The binder here is a nanobody, and it covers a compact patch of its target, the sulfur carrier protein ThiS from a Planctomycetota bacterium. The patch is built from a strand edge, the loop that follows it, the start of a helix and a second loop further along the chain. It offers greasy spots and charges of both signs. Everything below, structures and outcomes alike, is computed rather than measured, and experiments could well disagree.

Target, ThiS: MMQRMSLTLAVNGKPQEVPTGSLLPDLLKTLGLADAQVALEINGKLVPKRKWPVRELSSGDRIEVVTLVGGG
Starting nanobody: QVQLQESGGGLVQAGGSLRLSCAASGSISSLYRMGWYRQAPGKQRELVAVIRSDEPSYADSVKGRFTISRDNAKNTVYLQMDSLRPEDTAVYYCNALLLGRRVDIYWGQGTQVTVSS

Co-folded model of the target and the binder:
């Protein structure tokens, strides 16, 4: 029986904690971005949308969410 | 609490097939996704497949050979593994993510799959 553990990562510079085993879409859902028109970089590298469903998250990841329609 | 029960592992010759099952029970009203990971001896655990609602996604190493599916009435996920190779030998772990007030992830105890040449 495995104990619950969490990862600490950053989204647009803000700290986030998620359980170990979290995938990128899980995070997007909790941030209210599941249907958003965004591009994502993790650790400075673009993550193509087709890879999102299987992208594992790691402690220390830096995630940048970029709005595709322009921000204010 | 959530319990995950895996079954269907075993010994199979290369080129053969196995079907894994994982049933979720307990406090599962907020169940969001289920999936499969695997870990071979001396290697890191890796994602194999995941299903959210009825939308499956696969790691590149198994795409086209493995199929994940879900029976929502039974809260059970299946992994149909075809064209098995010796490198598929691993302990396969079921995984469930719940989206309640916070994200909670549960892991099964694993089922051994051994593919002989």
């Amino acid at each position: 029986m495995m104990q619950r553990m969490s990862l600490t990562l950053a989204v647009n510079g803000k700290p986030q904690e998620v359980p170990t085993g979290s995938l990128l879409p899980d995070l997007l859902k909790t941030l209210g971005l599941a249907d958003a028109q965004v591009a994502l970089e993790i650790n400075g590298k673009l993550v193509p949308k087709r890879k999102w469903p299987v992208r594992e998250l790691s402690s220390g990841d830096r995630i940048e969410v970029v709005t595709l329609v322009g921000g204010g | 609490q959530v319990q995950l029960q895996e079954s269907g592992g075993g010994l199979v010759q290369a080129g053969g097939s196995l079907r894994l099952s994982c049933a979720a029970s307990g406090s599962i009203s907020s169940l969001y996704r289920m999936g499969w990971y695997r870990q071979a001896p001396g290697k890191q655990r890796e994602l194999v497949a995941v299903i959210r609602s009825d939308e499956p996604s696969y790691a590149d190493s198994v795409k086209g050979r493995f199929t994940i599916s879900r029976d929502n009435a039974k809260n059970t996920v299946y992994l149909q593994m075809d064209s098995l190779r010796p490198e598929d030998t691993a302990v396969y772990y079921c995984n469930a993510l719940l989206l309640g007030r916070r994200v909670d992830i549960y892991w099964g105890q694993g089922t051994q799959v051994t593919v002989s040449s």

Residues are numbered sequentially along each chain, so the nanobody numbers are not a standard antibody scheme.

On the target, P19, G21, S22 and L23 form the greasy, loop-rich part of the patch. P25, D26, K29 and T30 lie on the helix, and P53, V54 and E56 on the second loop. In the starting model, the binder's R33 (CDR1) forms a salt bridge with D26 and uses its side chain to hydrogen-bond the backbone of G21. R52 (CDR2) also pairs with D26, V50 and L47 rest on L23, and D60 pairs with K51. From CDR3, I105 fills the area around P19, G21 and S22, while L97 sits against D26 and L99 against K29.

## L99Q

The first mutant changes L99, in CDR3, to glutamine. The binding call for L99Q against the target is a loss, by prediction. In the starting design L99 lies against the target's K29. The model of the mutant settles on no clear arrangement for Q99, so the contacts do not explain the drop. The starting design stays the running best.

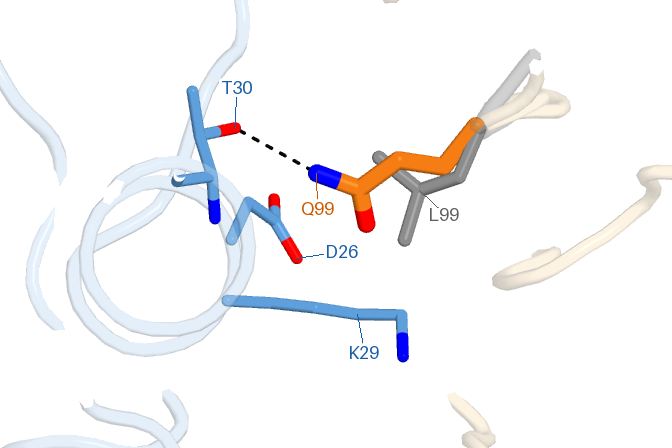
L99Q on the binder, with the old side chain in gray, the new one in orange and the target's D26, K29 and T30 in blue. Only one of the repeated predictions is pictured each time, with dashes for its possible hydrogen bonds; some don't hold up in repeat predictions, and the text doesn't count them.

## L99P

The same position now takes proline. L99P in the binder is expected to lower affinity for the target. The leucine's contact with K29 is again the one at stake, and the mutant's pose is too uncertain to show what replaces it. Proline's ring stiffens the backbone, which may keep this loop from taking the shape it needs. The starting design remains the running best.

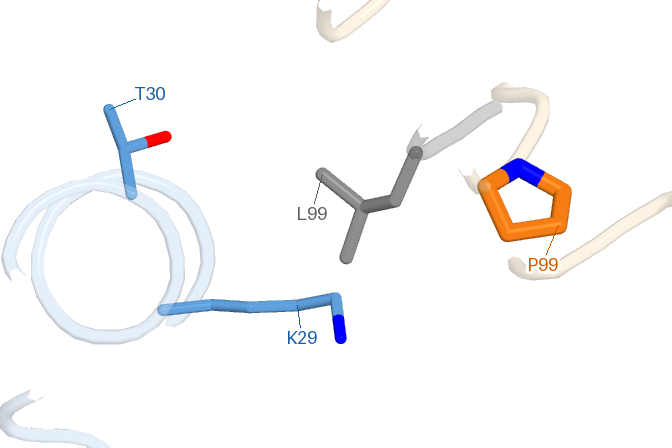
L99P on the binder, shown with K29 and T30 of the target.

## L97N with R102D

This mutant makes two changes in CDR3, L97N and R102D. Carrying both, the binder is predicted to bind far worse than the running best. L97 starts out packed against the target's D26, while R102 sits near the target's R4, a positive charge facing another. An aspartate at 102 might have been expected to suit R4, but neither new residue has a trustworthy position in the model. One possible reason for the loss is that asparagine gives up leucine's greasy surface at 97. The two changes were not separated, so neither can be blamed, and the starting design is kept.

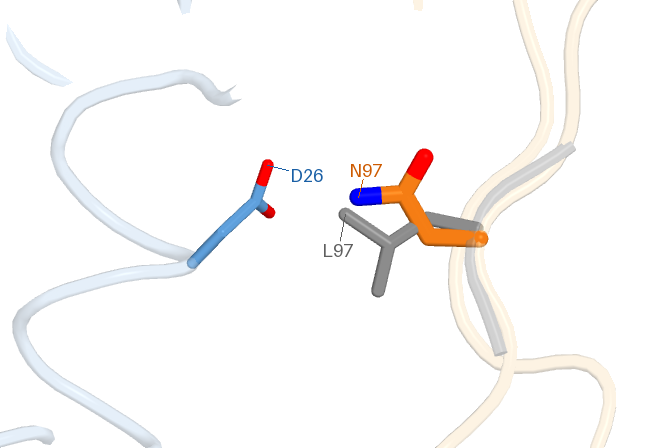
L97N, laid onto the earlier design's pose, beside D26 of the target.

## Y32F

Here Y32, in CDR1, loses only its hydroxyl group. What Y32F produces, where the target is concerned, is much weaker predicted binding. Y32 rests on the target's K29, and phenylalanine keeps the aromatic ring that could do the same. That makes the size of the loss surprising, and with no reliable pose for F32 the contacts leave it unexplained. The running best is unchanged.

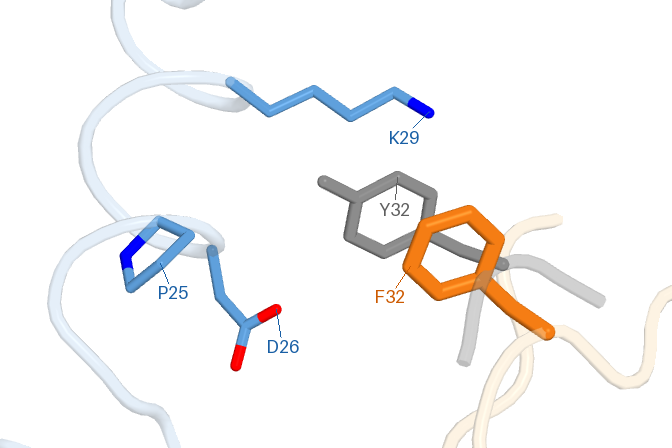
Y32F on the binder, with P25, D26 and K29 of the target.

## R52D with I105L

The next mutant pairs R52D in CDR2 with I105L in CDR3. When both are applied, contact with the target should weaken badly, according to the model. R52 begins with a salt bridge to the target's D26, packing on P25 and a side-chain hydrogen bond to the backbone of P53. I105 covers P19, G21 and S22. Aspartate at 52 would put a negative charge where a positive one paired with D26, a likely source of trouble. Still, the mutant's interface is unresolved and I105L could contribute, so the blame stays shared. The starting design holds.

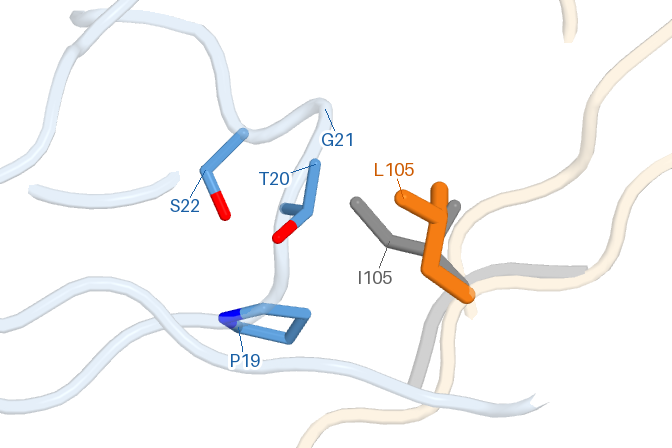
I105L, laid onto the earlier design's pose, with P19, T20, G21 and S22 of the target.

## L97Y

L97 is changed again, this time alone and to tyrosine. The predicted binding call for L97Y against the target is a loss. The leucine's place against D26 goes to a much larger side chain, and the model cannot say with confidence where that side chain lands. Crowding from the added bulk is a reasonable guess. The starting design is still the running best.

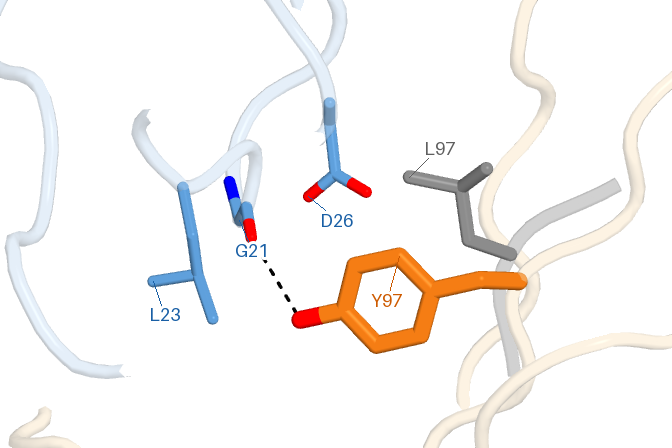
L97Y on the binder, with G21, L23 and D26 of the target.

## V50L

V50, in CDR2, packs on the target's L23, and this mutant makes it a leucine. V50L in the binder is expected to lower affinity for the target by a wide margin. The change keeps the greasy character and adds a little size, so a tight fit around V50 may be what suffers. No dependable pose exists to confirm that. The running best does not move.

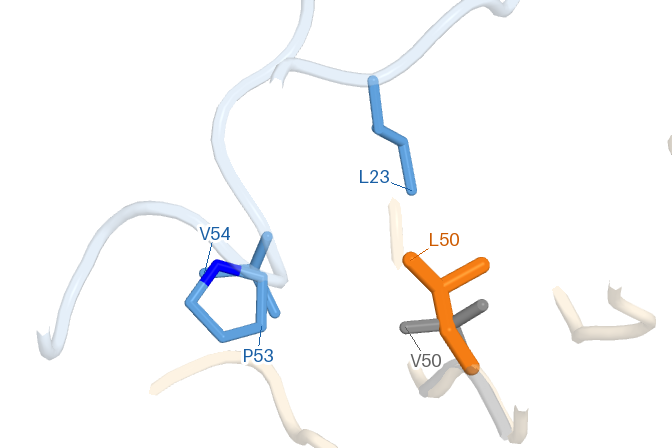
V50L, laid onto the earlier design's pose, with L23, P53 and V54 of the target.

## R102K

At position 102 in CDR3, arginine gives way to lysine. Carrying R102K, the binder is predicted to bind better than the running best. R102 had its positive charge close to the target's R4. K102 is just as positive but makes no lasting contact with the target in the model, so relief from that repulsion is a plausible cause. R102K is carried forward, and the design that has it is the new running best.

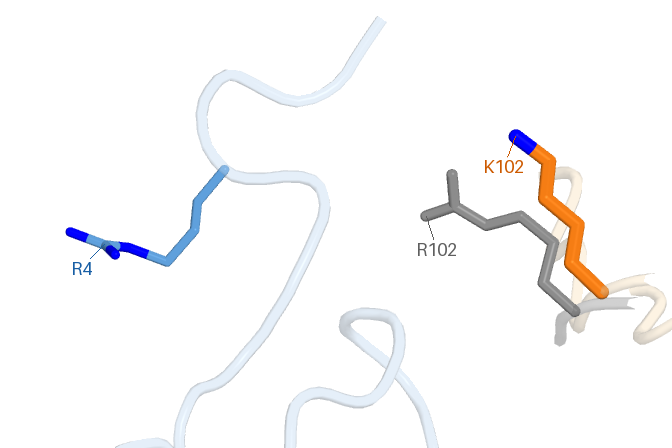
R102K on the binder, beside R4 of the target.

## Y32N with R33K

Two neighbors in CDR1 change together, Y32N and R33K. What they produce, where the target is concerned, is far weaker predicted binding. In the running best, Y32 packs on D26 and K29, while R33 pairs with D26, rests on L23 and hydrogen-bonds the backbone of G21 through its side chain. Lysine keeps the charge of R33 but has fewer groups for hydrogen bonding, which may matter here. The mutant's own contacts cannot be read reliably, and the effects of the two changes are not separable. The R102K design stays in front.

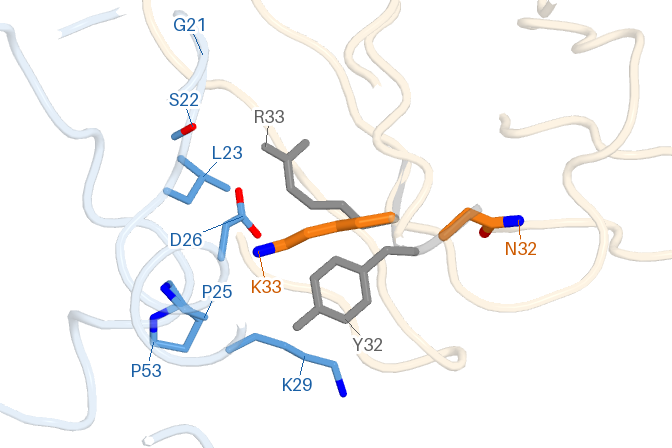
R33K and Y32N, laid onto the earlier design's pose, with G21, S22, L23, P25, D26, K29 and P53 of the target.

## Y32D

Position 32 now receives an aspartate. When Y32D is applied, contact with the target should strengthen greatly, by prediction. The tyrosine packed on D26 and K29. D32 still packs on K29 and adds a salt bridge to it, at the price of sitting near the like-charged D26. R33 also loses its packing on L23. The new charge pairing with K29 probably outweighs these costs, and it is something neither phenylalanine nor asparagine could offer. Y32D joins R102K in the new running best.

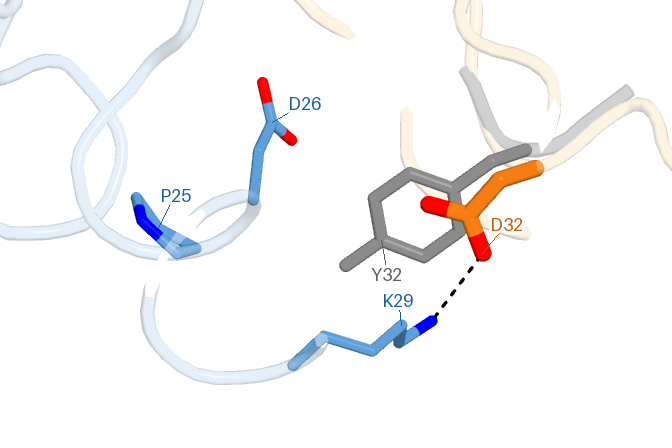
Y32D on the binder, with P25, D26 and K29 of the target.

## R52L with Y58R

This mutant combines two CDR2 changes, R52L and Y58R. The binding call for the pair against the target is no real change, as modelled. R52 gives up its packing on P25 and its hydrogen bond to the backbone of P53, and L52 only grazes K29. Residue 58 touches V54 lightly before and after. Elsewhere, R33 regains L23 and the side chain of W107 hydrogen-bonds the backbone of T20, while V103 loses P19. The gains may roughly cancel the losses. The running best keeps R52 and Y58.

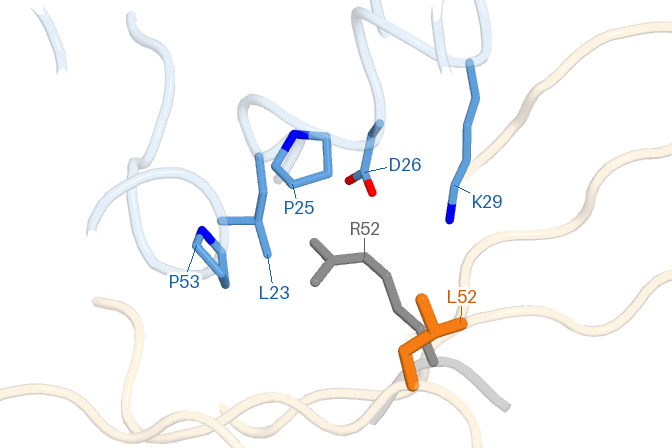
R52L on the binder, with L23, P25, D26, K29 and P53 of the target.

## L97Y on the new background

L97Y returns, now on a binder that has D32 and K102. It is expected to lower affinity for the target, and by a large amount. This time the model is clearer: Y97 still packs on D26, as L97 did, but the whole pose shifts. R52 loses its hydrogen bond to the backbone of P53, and V103 loses P19. The larger ring may be pushing the binder out of place. L97 stays.

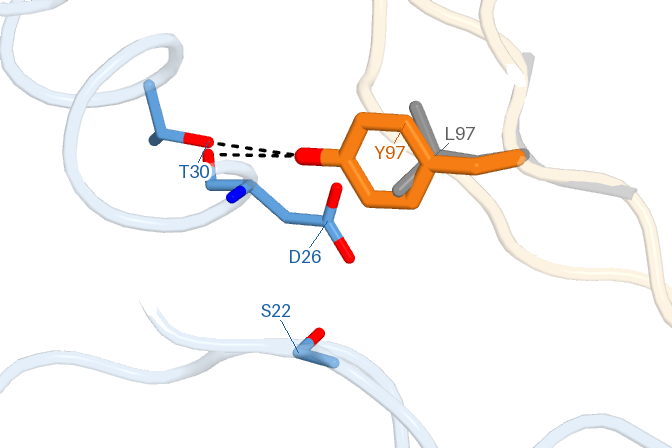
L97Y on the binder, with S22, D26 and T30 of the target.

## S57A

S57, in CDR2, becomes alanine. Carrying S57A, the binder is predicted to bind about as well as the running best. Both serine and alanine only brush P53 and V54, so the lost hydroxyl has little to give up. Y37 gains packing on G21, and R52 loses its hydrogen bond to the backbone of P53. The running best keeps its serine.

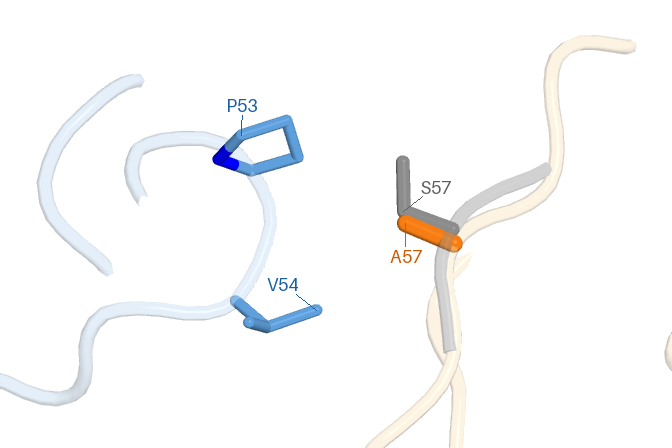
S57A on the binder, with P53 and V54 of the target.

## L99Q on the new background

L99Q is also tried again. What it produces, where the target is concerned, is essentially unaltered predicted binding. Q99 packs on K29 just as L99 did, which fits the even result. The side effects match those of S57A: Y37 gains G21, and R52 lets go of the P53 backbone. The change that looked harmful in the starting design looks neutral here, but it is not carried forward.

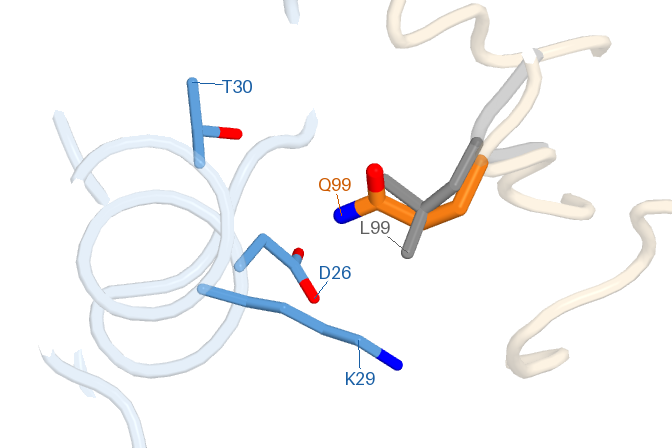
L99Q on the binder, with D26, K29 and T30 of the target.

## I105F

I105, in CDR3, is replaced by phenylalanine. When I105F is applied, contact with the target should weaken, the model suggests. F105 covers the same P19, G21 and S22, so the trouble appears elsewhere. R33 loses its hydrogen bond to the backbone of G21, L47 loses packing on E56, and R52 leaves the P53 backbone and ends up near the like-charged K29. The bulkier ring may be disturbing its surroundings. The running best keeps I105.

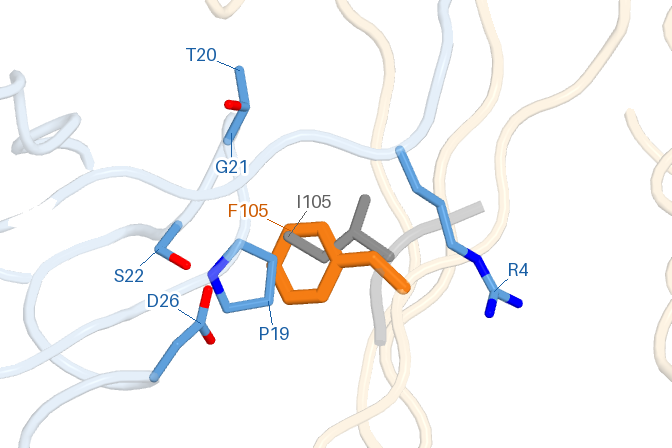
I105F on the binder, with R4, P19, T20, G21, S22 and D26 of the target.

## N95L

N95 sits at the start of CDR3 and makes only slight contact with the target's G21. The predicted binding call for N95L is a heavy loss. So little direct contact cannot account for it, and the mutant has no firm pose to consult. Swapping a polar side chain for a greasy one may upset the loop itself. N95 is retained.

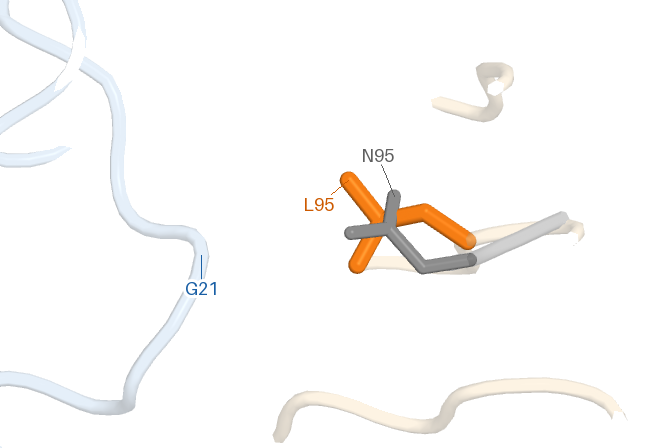
N95L, laid onto the earlier design's pose, beside G21 of the target.

## L99Q with I105M

Two CDR3 changes arrive together, L99Q and I105M. The pair is expected to raise affinity for the target. Q99 packs on K29, as L99 did, and its side chain now also hydrogen-bonds T30 and the backbone of D26. M105 keeps P19 and G21 but drops S22. Y37 gains G21, and R52 loses the P53 backbone. The new hydrogen bonds are a likely help, yet L99Q alone was neutral on this background and I105M was never tried alone, so the credit belongs to the pair. Both changes are carried forward.

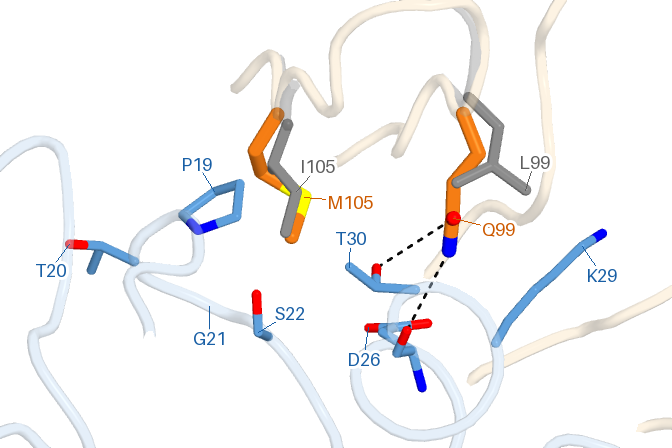
L99Q and I105M on the binder, with P19, T20, G21, S22, D26, K29 and T30 of the target.

## What this target wants from a binder

The overall best is this last mutant, which carries Y32D, L99Q, R102K and I105M and is predicted to bind far better than the starting design.

Final nanobody: QVQLQESGGGLVQAGGSLRLSCAASGSISSLDRMGWYRQAPGKQRELVAVIRSDEPSYADSVKGRFTISRDNAKNTVYLQMDSLRPEDTAVYYCNALLQGRKVDMYWGQGTQVTVSS

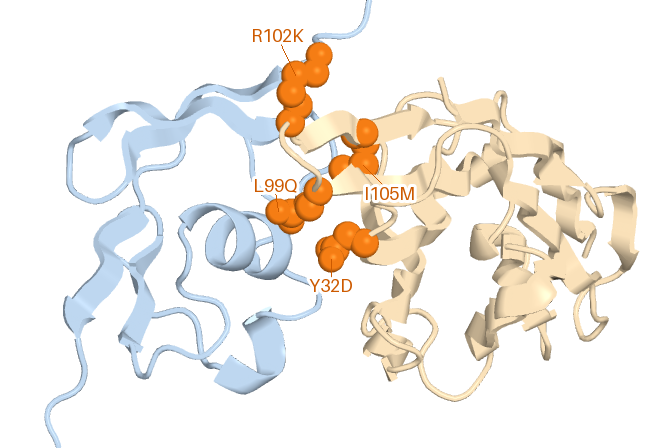
The whole final complex, with the target in pale blue, the binder in pale orange and the side chains that differ from the start as orange spheres.

The predictions favor a binder that answers the target's charges. Near K29, they favor an acid at position 32, where aromatic and neutral polar side chains do worse, though asparagine was tested only alongside R33K. Against D26 and the backbone of G21, arginine at 33 is the best-supported choice, with the same caveat about its one replacement. R52 also pairs with D26. Leucine there, together with Y58R, costs little, while aspartate appears in a mutant that fails badly and is best avoided. Near R4, lysine at 102 is preferred to arginine.

The greasy contacts ask for modest size. Valine at 50 suits L23, and even leucine there is predicted to hurt. Leucine at 97 suits the spot beside D26, and tyrosine loses on both backgrounds. At 105, a flexible or branched aliphatic side chain serves P19 and G21, and phenylalanine is too much. Glutamine at 99 can reach D26, K29 and T30, but its benefit shows only in company with M105, and proline should be avoided. N95 is worth keeping despite its faint contact, while S57 tolerates alanine. L47 and D60 hold steady contacts with the second loop and K51, but no change there was tried, so their importance is still an assumption.